# Reshaping a nanobody against an XRE family regulator

The target is an XRE family transcriptional regulator from Bifidobacterium, or possibly one domain of it. The binding site spans a helical surface, adjoining loops and the C-terminal tail.

Target sequence: MTYENPVKDITTERIAELLKQRSITQMQYAEVLNVSQPVVSDKLAGKIVFTSKDIKKTAISLGVTTDYLFGLTDDANVIGKESYL

The binder is a 120-residue nanobody that starts as: QVQLQESGGGLVQPGGSLRLSCAASGSGFKILQMGWYRQAPGKQREQVATITNVDRPQYADSVKGRFTISRDNAKNTVYLQMNSLKPEDTAVYYCNAIYLTGSDELEESWGQGTQVTVSS

The predicted pose of the binder on its target:
């Protein structure tokens, strides 16, 4: 039994949208997270959580800020704002 | 430990071209992002271009349309094709990689830098 956050889980929604907008397959994203594709599917469905390590890997590989992924800003841009790590 | 080796820097006239290469070496790692940063004397290091392991390039506004980043999927090597070079592109160019170790830990490495000089 997995626990799913309410329909307002901004992090999951932003990740799913980025994958769609950029034509990144779940298989490709599984390589980013270093997990199997079924695990990616479960994370995107809200059945299991994205870990803090998942969020770091996502930010790096998709080229967006962690603040964007957490819904703390609408600005996904990293260039000219701060170093990556 | 990932080590980065840059090559391809040099002296070129304005309007010219250079191609930088950076090869990552080591054992038991997976690259998530590689890229190029540059630093001119008296200025802060700035991001020039990055490319991720899903082939997502990003560019500084100052180089868009002139520079192209690419990677060789099999070789952990990144290239920066620099066209229409200007004197303001003069800087030391540093390769950067962000990678996963064999224990799934995120790490970062920097190259030693390669000088690019654009002058008549």
């Amino acid at each position: 039994m997995t626990y799913e956050n309410p329909v307002k889980d901004i992090t999951t929604e932003r990740i799913a949208e980025l994958l769609k907008q950029r034509s990144i397959t779940q298989m490709q994203y599984a390589e980013v997270l270093n997990v199997s594709q079924p695990v990616v599917s479960d994370k995107l469905a809200g059945k299991i959580v994205f870990t803090s390590k998942d969020i770091k890997k996502t930010a790096i590989s998709l080229g967006v800020t962690t603040d964007y992924l957490f819904g703390l800003t609408d600005d996904a841009n990293v260039i000219g704002k701060e170093s990556y790590l | 430990q990932v080590q980065l080796q840059e090559s391809g820097g040099g002296l070129v006239q304005p309007g010219g071209s250079l191609r930088l290469s950076c090869a990552a070496s080591g054992s038991g790692f997976k690259i998530l992002q590689m890229g190029w940063y540059r630093q001119a004397p008296g200025k802060q290091r700035e991001q020039v271009a990055t490319i991720t392991n899903v082939d997502r390039p990003q560019y500084a506004d100052s180089v868009k349309g002139r520079f192209t980043i690419s990677r060789d999927n099999a070789k952990n090597t990144v290239y920066l094709q620099m066209n229409s070079l200007k004197p303001e592109d003069t800087a030391v160019y540093y390769c950067n990689a962000i990678y996963l170790t064999g224990s799934d830990e995120l790490e970062e490495s920097w190259g030693q830098g390669t000088q690019v000089t654009v002058s008549s």

All structures and binding effects here are computational predictions, not measurements. Residues are numbered sequentially along each chain, with no antibody numbering scheme. Every mutation is made in the binder, on the baseline, which is the best design so far. Target residues are always labelled as such.

## CDR3 and the surface around target K57 and I60

The first design is T52→D/I98→V. T52, in CDR2, rests against target S61 and hydrogen-bonds to its backbone, while I98, in CDR3, lies against target I60. In this variant, the binder's predicted hold on the target is weaker. V98 still reaches target I60, but D52 hardly meets target S61, and neighbouring N53 loses its hydrogen bond to that serine. The CDR2 disruption is a plausible cause, although the two mutations cannot be separated. Neither is kept.

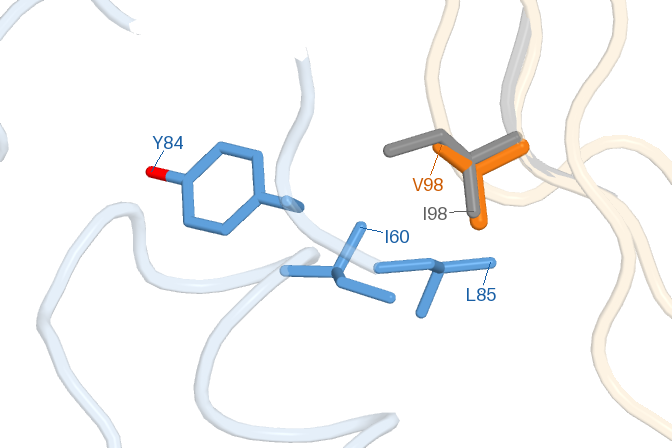
I98→V near target I60, Y84 and L85, with the old side chain gray, the new one orange and target residues blue. Throughout, dashed lines are the polar contacts of just the one model drawn; the description keeps to bonds found in a majority of the models.

L100→K replaces a CDR3 leucine that leans on target K57. The binder bearing it is predicted to underperform the baseline. K100 hydrogen-bonds to the backbone of target E31, but D104 loses its salt bridge and backbone hydrogen bond to target K53. A positive charge probably sits poorly so near the target's lysines, and L100 stays.

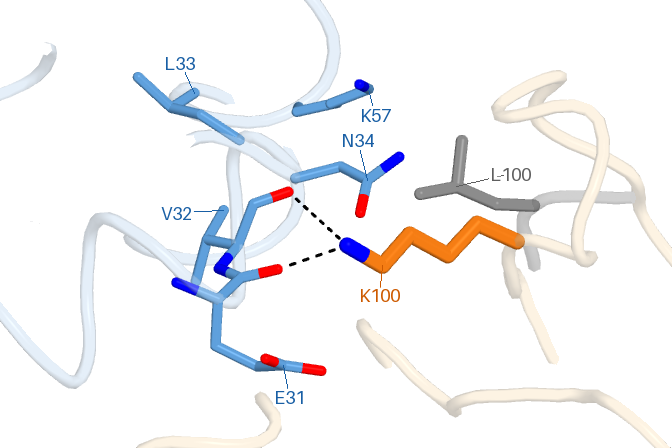
L100→K beside target E31, V32, N34 and K57.

I98→F puts an aromatic ring in place of the isoleucine touching target I60. The computed outcome for engagement of the target is an improvement. F98 keeps that contact and also reaches target Y84 and L85, while Q33 gains a hydrogen bond to the backbone of target I60 and E108 leaves target L85. The larger ring appears to bridge the nonpolar surfaces of helix and tail. This design becomes the baseline.

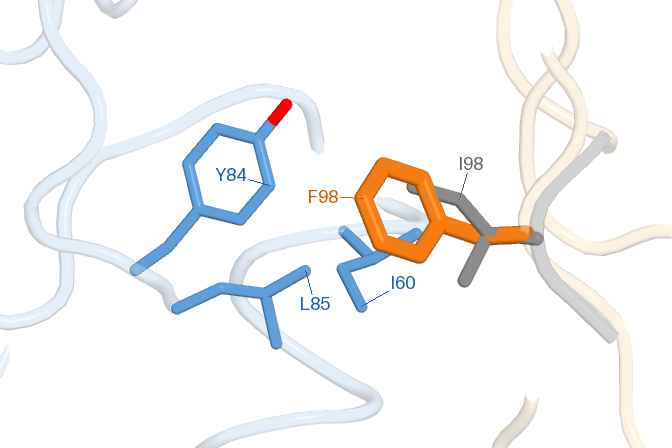
I98→F beside target I60, Y84 and L85.

D104→L replaces a CDR3 aspartate that forms salt bridges with target K53 and K57 and a backbone hydrogen bond with target K53. Our model suggests that the mutation greatly hinders recognition. No reliable binding arrangement emerges, so the new contacts are unknown. Leucine cannot pair with the lysines' charges, which is the likely problem, and the baseline stands.

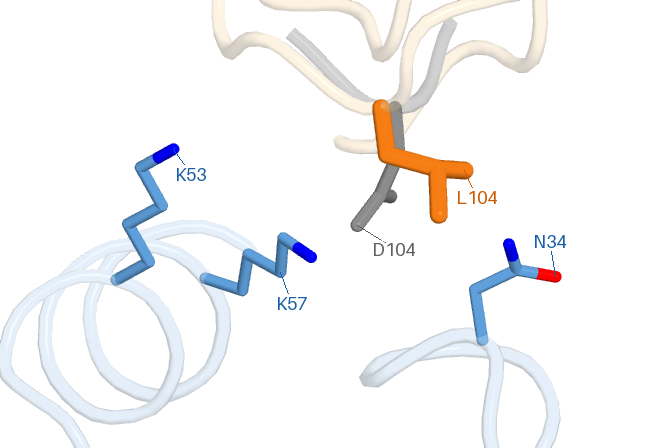
D104→L with target N34, K53 and K57.

L100→K is now made alongside F98, again replacing the leucine against target K57. Predicted affinity falls sharply. K100 hydrogen-bonds to the backbones of target E31 and V32, while K30 loses its bond to the backbone of target E31 and D104 loses its backbone bond to target K53. The lysine seems to make its contacts at its neighbours' expense, and it is discarded.

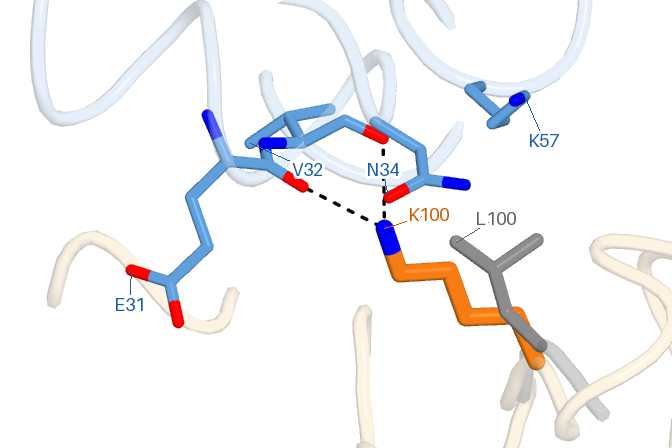
L100→K near target E31, V32, N34 and K57.

## The three CDRs across the helices and tail

L32→F/V54→L enlarges two nonpolar residues: L32 in CDR1, which touches target K57 and I60, and V54 in CDR2, which touches target I24. The modelled hold on the target is weaker. F32 adds contacts with target V32 and S61, and L54 with target Q28 and V32. However, the binder shifts, K30 and Q33 lose hydrogen bonds to the target backbone, and framework residue Q47 leaves target I79. The combined bulk may unseat the binder, and both mutations are dropped.

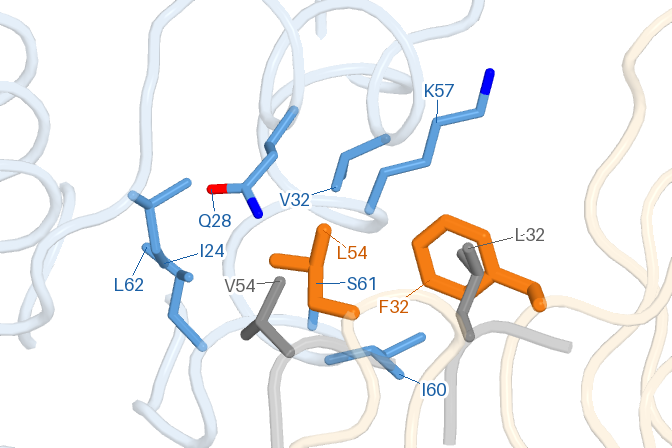
L32→F/V54→L among target I24, Q28, V32, K57, I60 and S61.

R56→Y/F98→Y changes a CDR2 arginine lying against the like-charged target R22, together with the ring that spans target I60, Y84 and L85. This binder is predicted to outperform the baseline. Y56 stays against target R22 and hydrogen-bonds to it. Y98 retains the ring's contacts and adds hydrogen bonds to target S83 and the backbone of target Y84, while L106 gains contact with target K57 and L85. Relief of charge repulsion and firmer attachment to the tail may both contribute, but neither is tested alone. Both tyrosines enter the baseline.

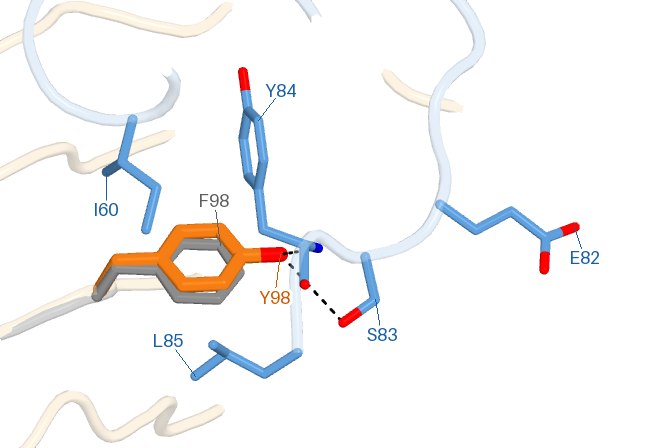
F98→Y beside target I60, S83, Y84 and L85.

On this baseline, L100→K once more replaces the leucine that contacts target K57. The computed result is a large loss of engagement. K100 again bonds to the backbones of target E31 and V32, K30 again loses its bond to the backbone of target E31, and D104 no longer hydrogen-bonds to target N34. The recurrence on different baselines suggests a local mismatch that gains elsewhere do not repair, so leucine remains.

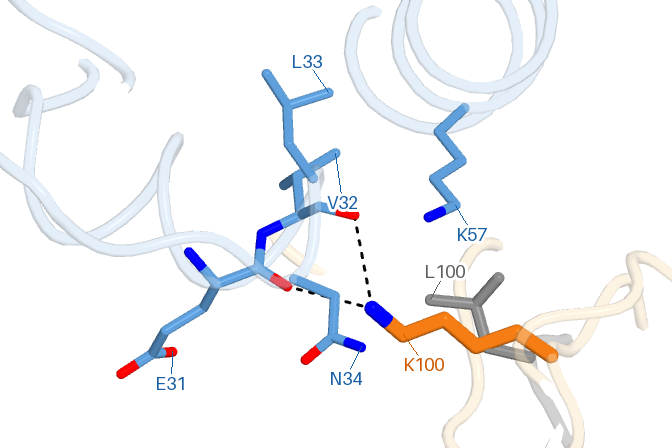
L100→K with target E31, V32, L33, N34 and K57.

T52→K puts a long, charged side chain where threonine touches target S61 and bonds to its backbone. Our model suggests that this severely impairs recognition. K52 lies against target S61 and L62 without the hydrogen bond. Although Y37 and V54 gain contacts, L32 and Q33 lose their interactions with target I60, and Q47 leaves target I79. Like the earlier aspartate, lysine may fit badly where a small, neutral residue sat. It is not retained.

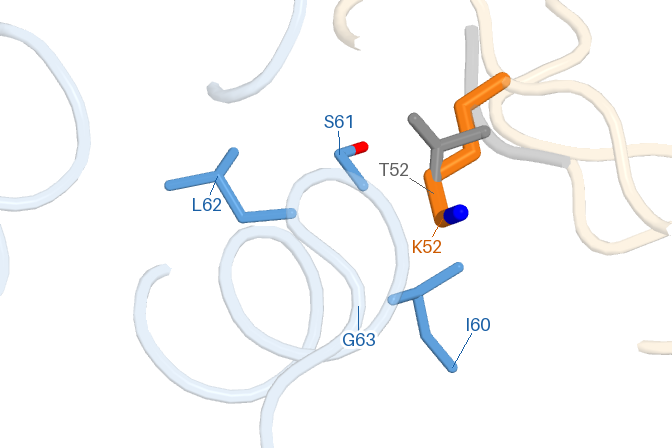
T52→K beside target I60, S61, L62 and G63.

Y98→E/L106→Y alters two CDR3 residues. Y98 covers target I60, Y84 and L85 and hydrogen-bonds to the tail, while L106 touches target K56, K57, I60 and L85. Predicted affinity drops steeply. The model cannot place the binder with confidence, so contacts offer no explanation. A carboxylate on a nonpolar patch or crowding at position 106 could each be costly, and neither mutation is kept.

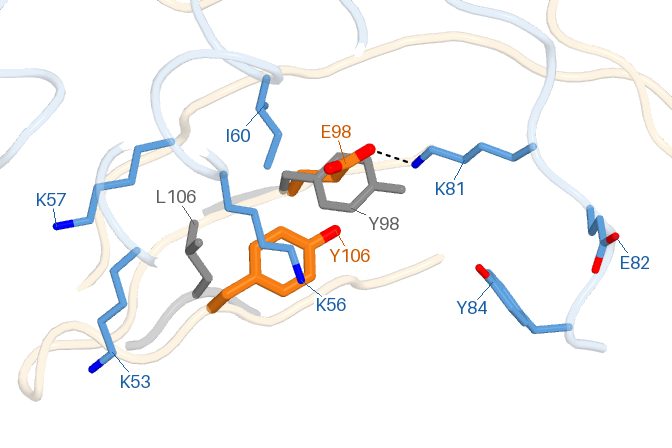
Y98→E/L106→Y with target K56, K57, I60 and Y84.

## CDR1 and CDR3 at the target's lysines

L32→K introduces a charge where leucine meets target K57 and I60. In this variant, the predicted hold is much weaker. K32 hydrogen-bonds to the backbone of target E31, which K30 releases, and Y98 loses its hydrogen bonds to the tail. As at position 100, lysine seems to abandon a useful nonpolar contact for a polar partner. The baseline is unchanged.

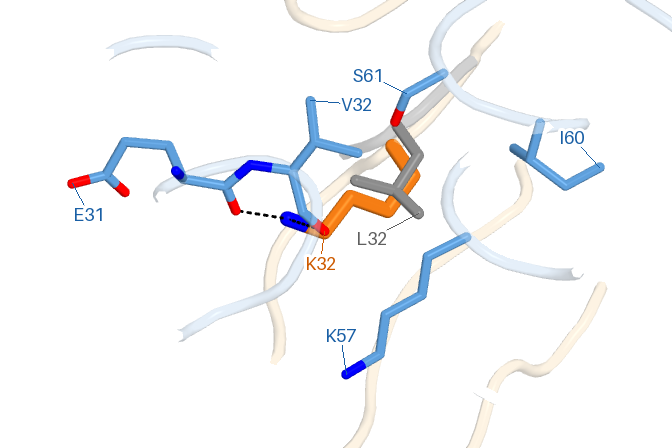
L32→K near target E31, V32, K57 and I60.

D104→K reverses the charge of the aspartate, which in this baseline forms a salt bridge with target K57, a hydrogen bond with target N34 and a backbone bond with target K53. The resulting binder is expected to fall far short of the baseline. K104 merely rests against target N34, and both Y98 and L106 lose contacts. Repulsion probably replaces attraction at the target's lysines, and the mutation is rejected.

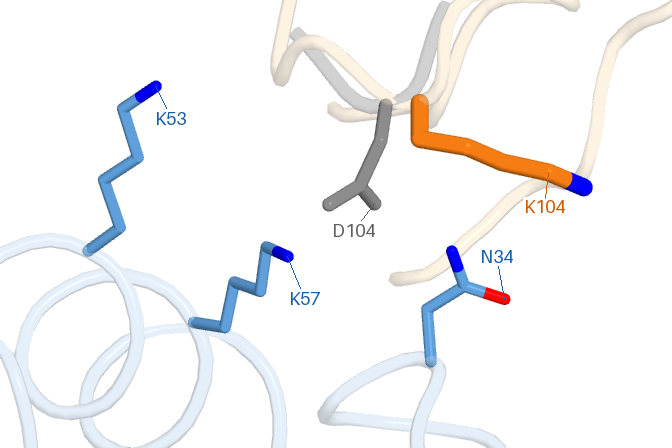
D104→K beside target N34, K53 and K57.

D104→I puts a branched hydrocarbon in place of the same link to target N34, K53 and K57. The predicted outcome for engagement is a large loss. I104 only grazes target K53, E105 loses a salt bridge to that lysine, and L106 leaves target K57. Since uncharged replacements also fare badly, the aspartate's own polar interactions appear to matter. D104 stays.

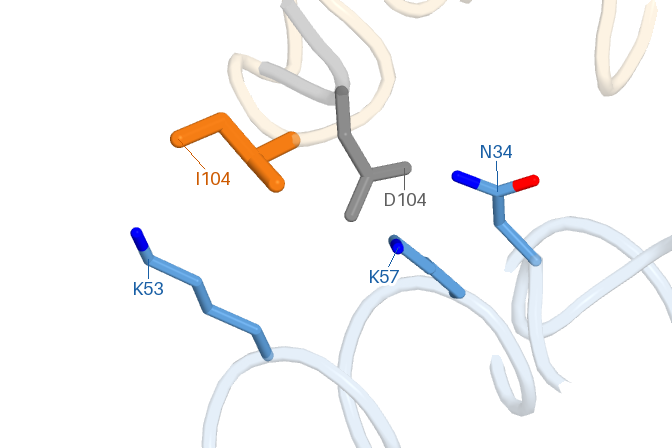
D104→I near target N34, K53 and K57.

L32→F/D104→N enlarges the leucine on target K57 and I60 and swaps the aspartate at target N34, K53 and K57 for its neutral amide. Our model suggests that the pair hinders recognition. F32 touches target V32 and K57 but misses target I60, and N104 keeps only the backbone bond to target K53. The loss is smaller than with other replacements of D104, perhaps because asparagine preserves its shape, though F32 complicates the comparison. Neither mutation is carried forward.

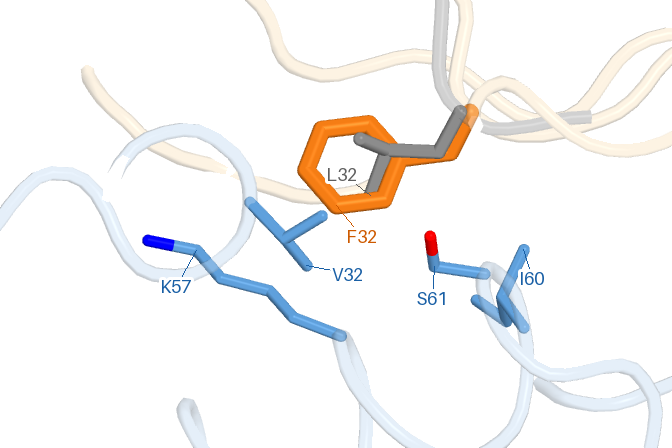
L32→F beside target V32, K57, I60 and S61.

## The surface from target I60 to the tail

N53→H replaces a CDR2 asparagine that hydrogen-bonds to target S61. Predicted affinity goes up. H53 preserves the bond and also lays its ring against the serine, while Q58 gains a hydrogen bond to the backbone of target V78. L32 leaves target K57 and T52 loses its bond to the backbone of target S61. Histidine's combination of hydrogen bonding and a flat contact surface may outweigh those losses. H53 joins the baseline.

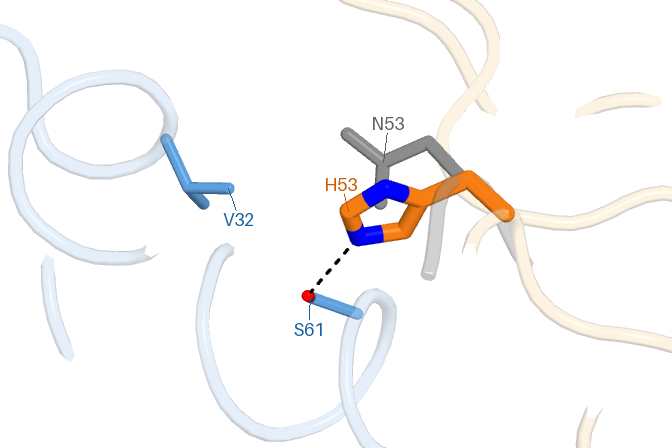
N53→H with target V32 and S61.

L32→I moves the branch point of a side chain that now touches target V32 and I60. The binder's modelled hold is far weaker. I32 retains only target I60. Q33 gains contacts with target I60 and Y84, but H53 loses its bond to target S61 and Y98 loses part of its attachment to the tail. Together with the phenylalanine and lysine designs, this suggests that the position depends on leucine's shape as well as its nonpolar character. L32 is kept.

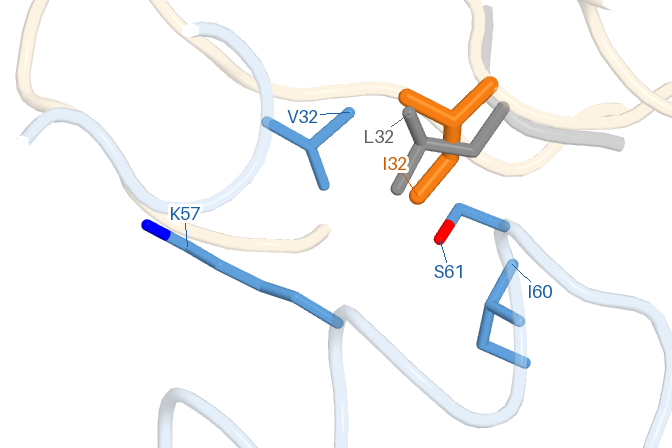
L32→I near target V32, K57, I60 and S61.

L106→W places a large ring system where leucine touches target K56, K57, I60 and L85. This binder is predicted to underperform the baseline by a wide margin. W106 contacts only target K56 and I60, despite its size. The rigid indole probably cannot follow the surface between helix and tail as leucine does, and it is discarded.

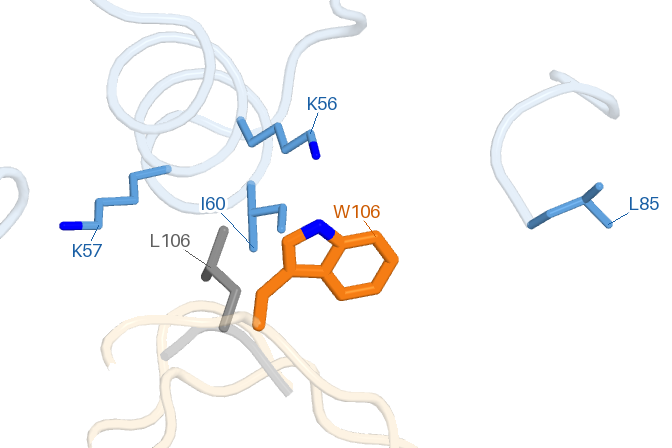
L106→W among target K56, K57, I60 and L85.

T50→Y/E107→I changes two marginal residues: T50 in CDR2 skims target V78 and I79, and E107 in CDR3 hardly reaches target L85. The computed outcome for engagement is a loss. Y50 lies against target G63, V78 and I79 and bonds to the backbone of target G63, while I107 makes no lasting contact. Meanwhile Q58 loses its bonds to the backbones of target G63 and V78, and Y98 its bond to the backbone of target Y84. Y50 may displace Q58, but an effect of I107 cannot be excluded. Both are dropped.

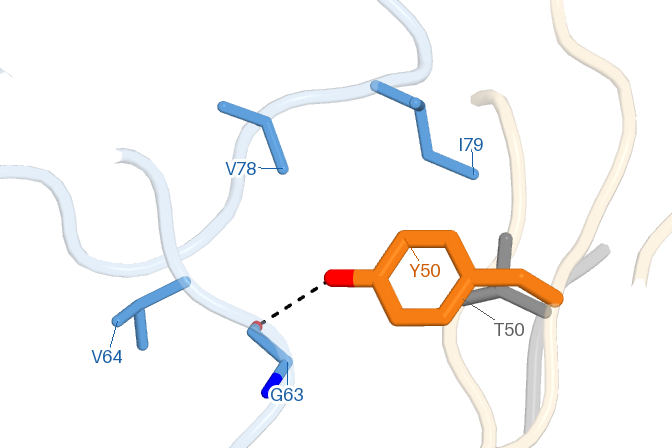
T50→Y beside target G63, V64, V78 and I79.

## The interface as a whole

The best design carries N53→H/R56→Y/I98→Y and is predicted to bind far better than the starting nanobody, with a confidently modelled interface.

Final sequence: QVQLQESGGGLVQPGGSLRLSCAASGSGFKILQMGWYRQAPGKQREQVATITHVDYPQYADSVKGRFTISRDNAKNTVYLQMNSLKPEDTAVYYCNAYYLTGSDELEESWGQGTQVTVSS

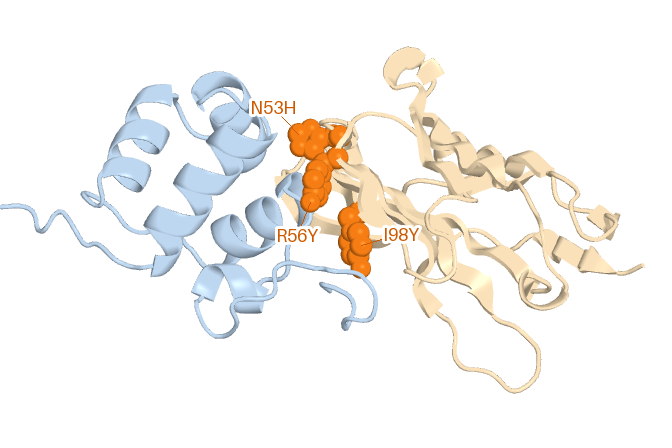
The final complex, with the target pale blue, the binder pale orange and the side chains that differ from the start as orange spheres.

The predictions favor a binder that surrounds target I60 with well-fitted nonpolar surface and connects it to the tail. Position 98 suits an aromatic ring that reaches target Y84 and L85, and tyrosine can also bond to the tail's backbone. Leucine is preferred to every replacement tried at positions 32, 100 and 106. At position 104, aspartate complements target K53 and K57 and hydrogen-bonds to target N34.

In CDR2, the favored combination is a small, neutral T52 and a hydrogen-bonding H53 at target S61, with Q58 bonding to the backbones of target G63 and V78. An uncharged Y56 faces target R22, though its benefit is seen only together with Y98.

The predictions argue against lysine at positions 32, 52, 100 and 104, against removing the carboxylate at 104, and against added bulk at 32 or 106. Even a change of branching at 32 is costly, and a side chain that gains contacts can still lower predicted affinity when its neighbours lose theirs.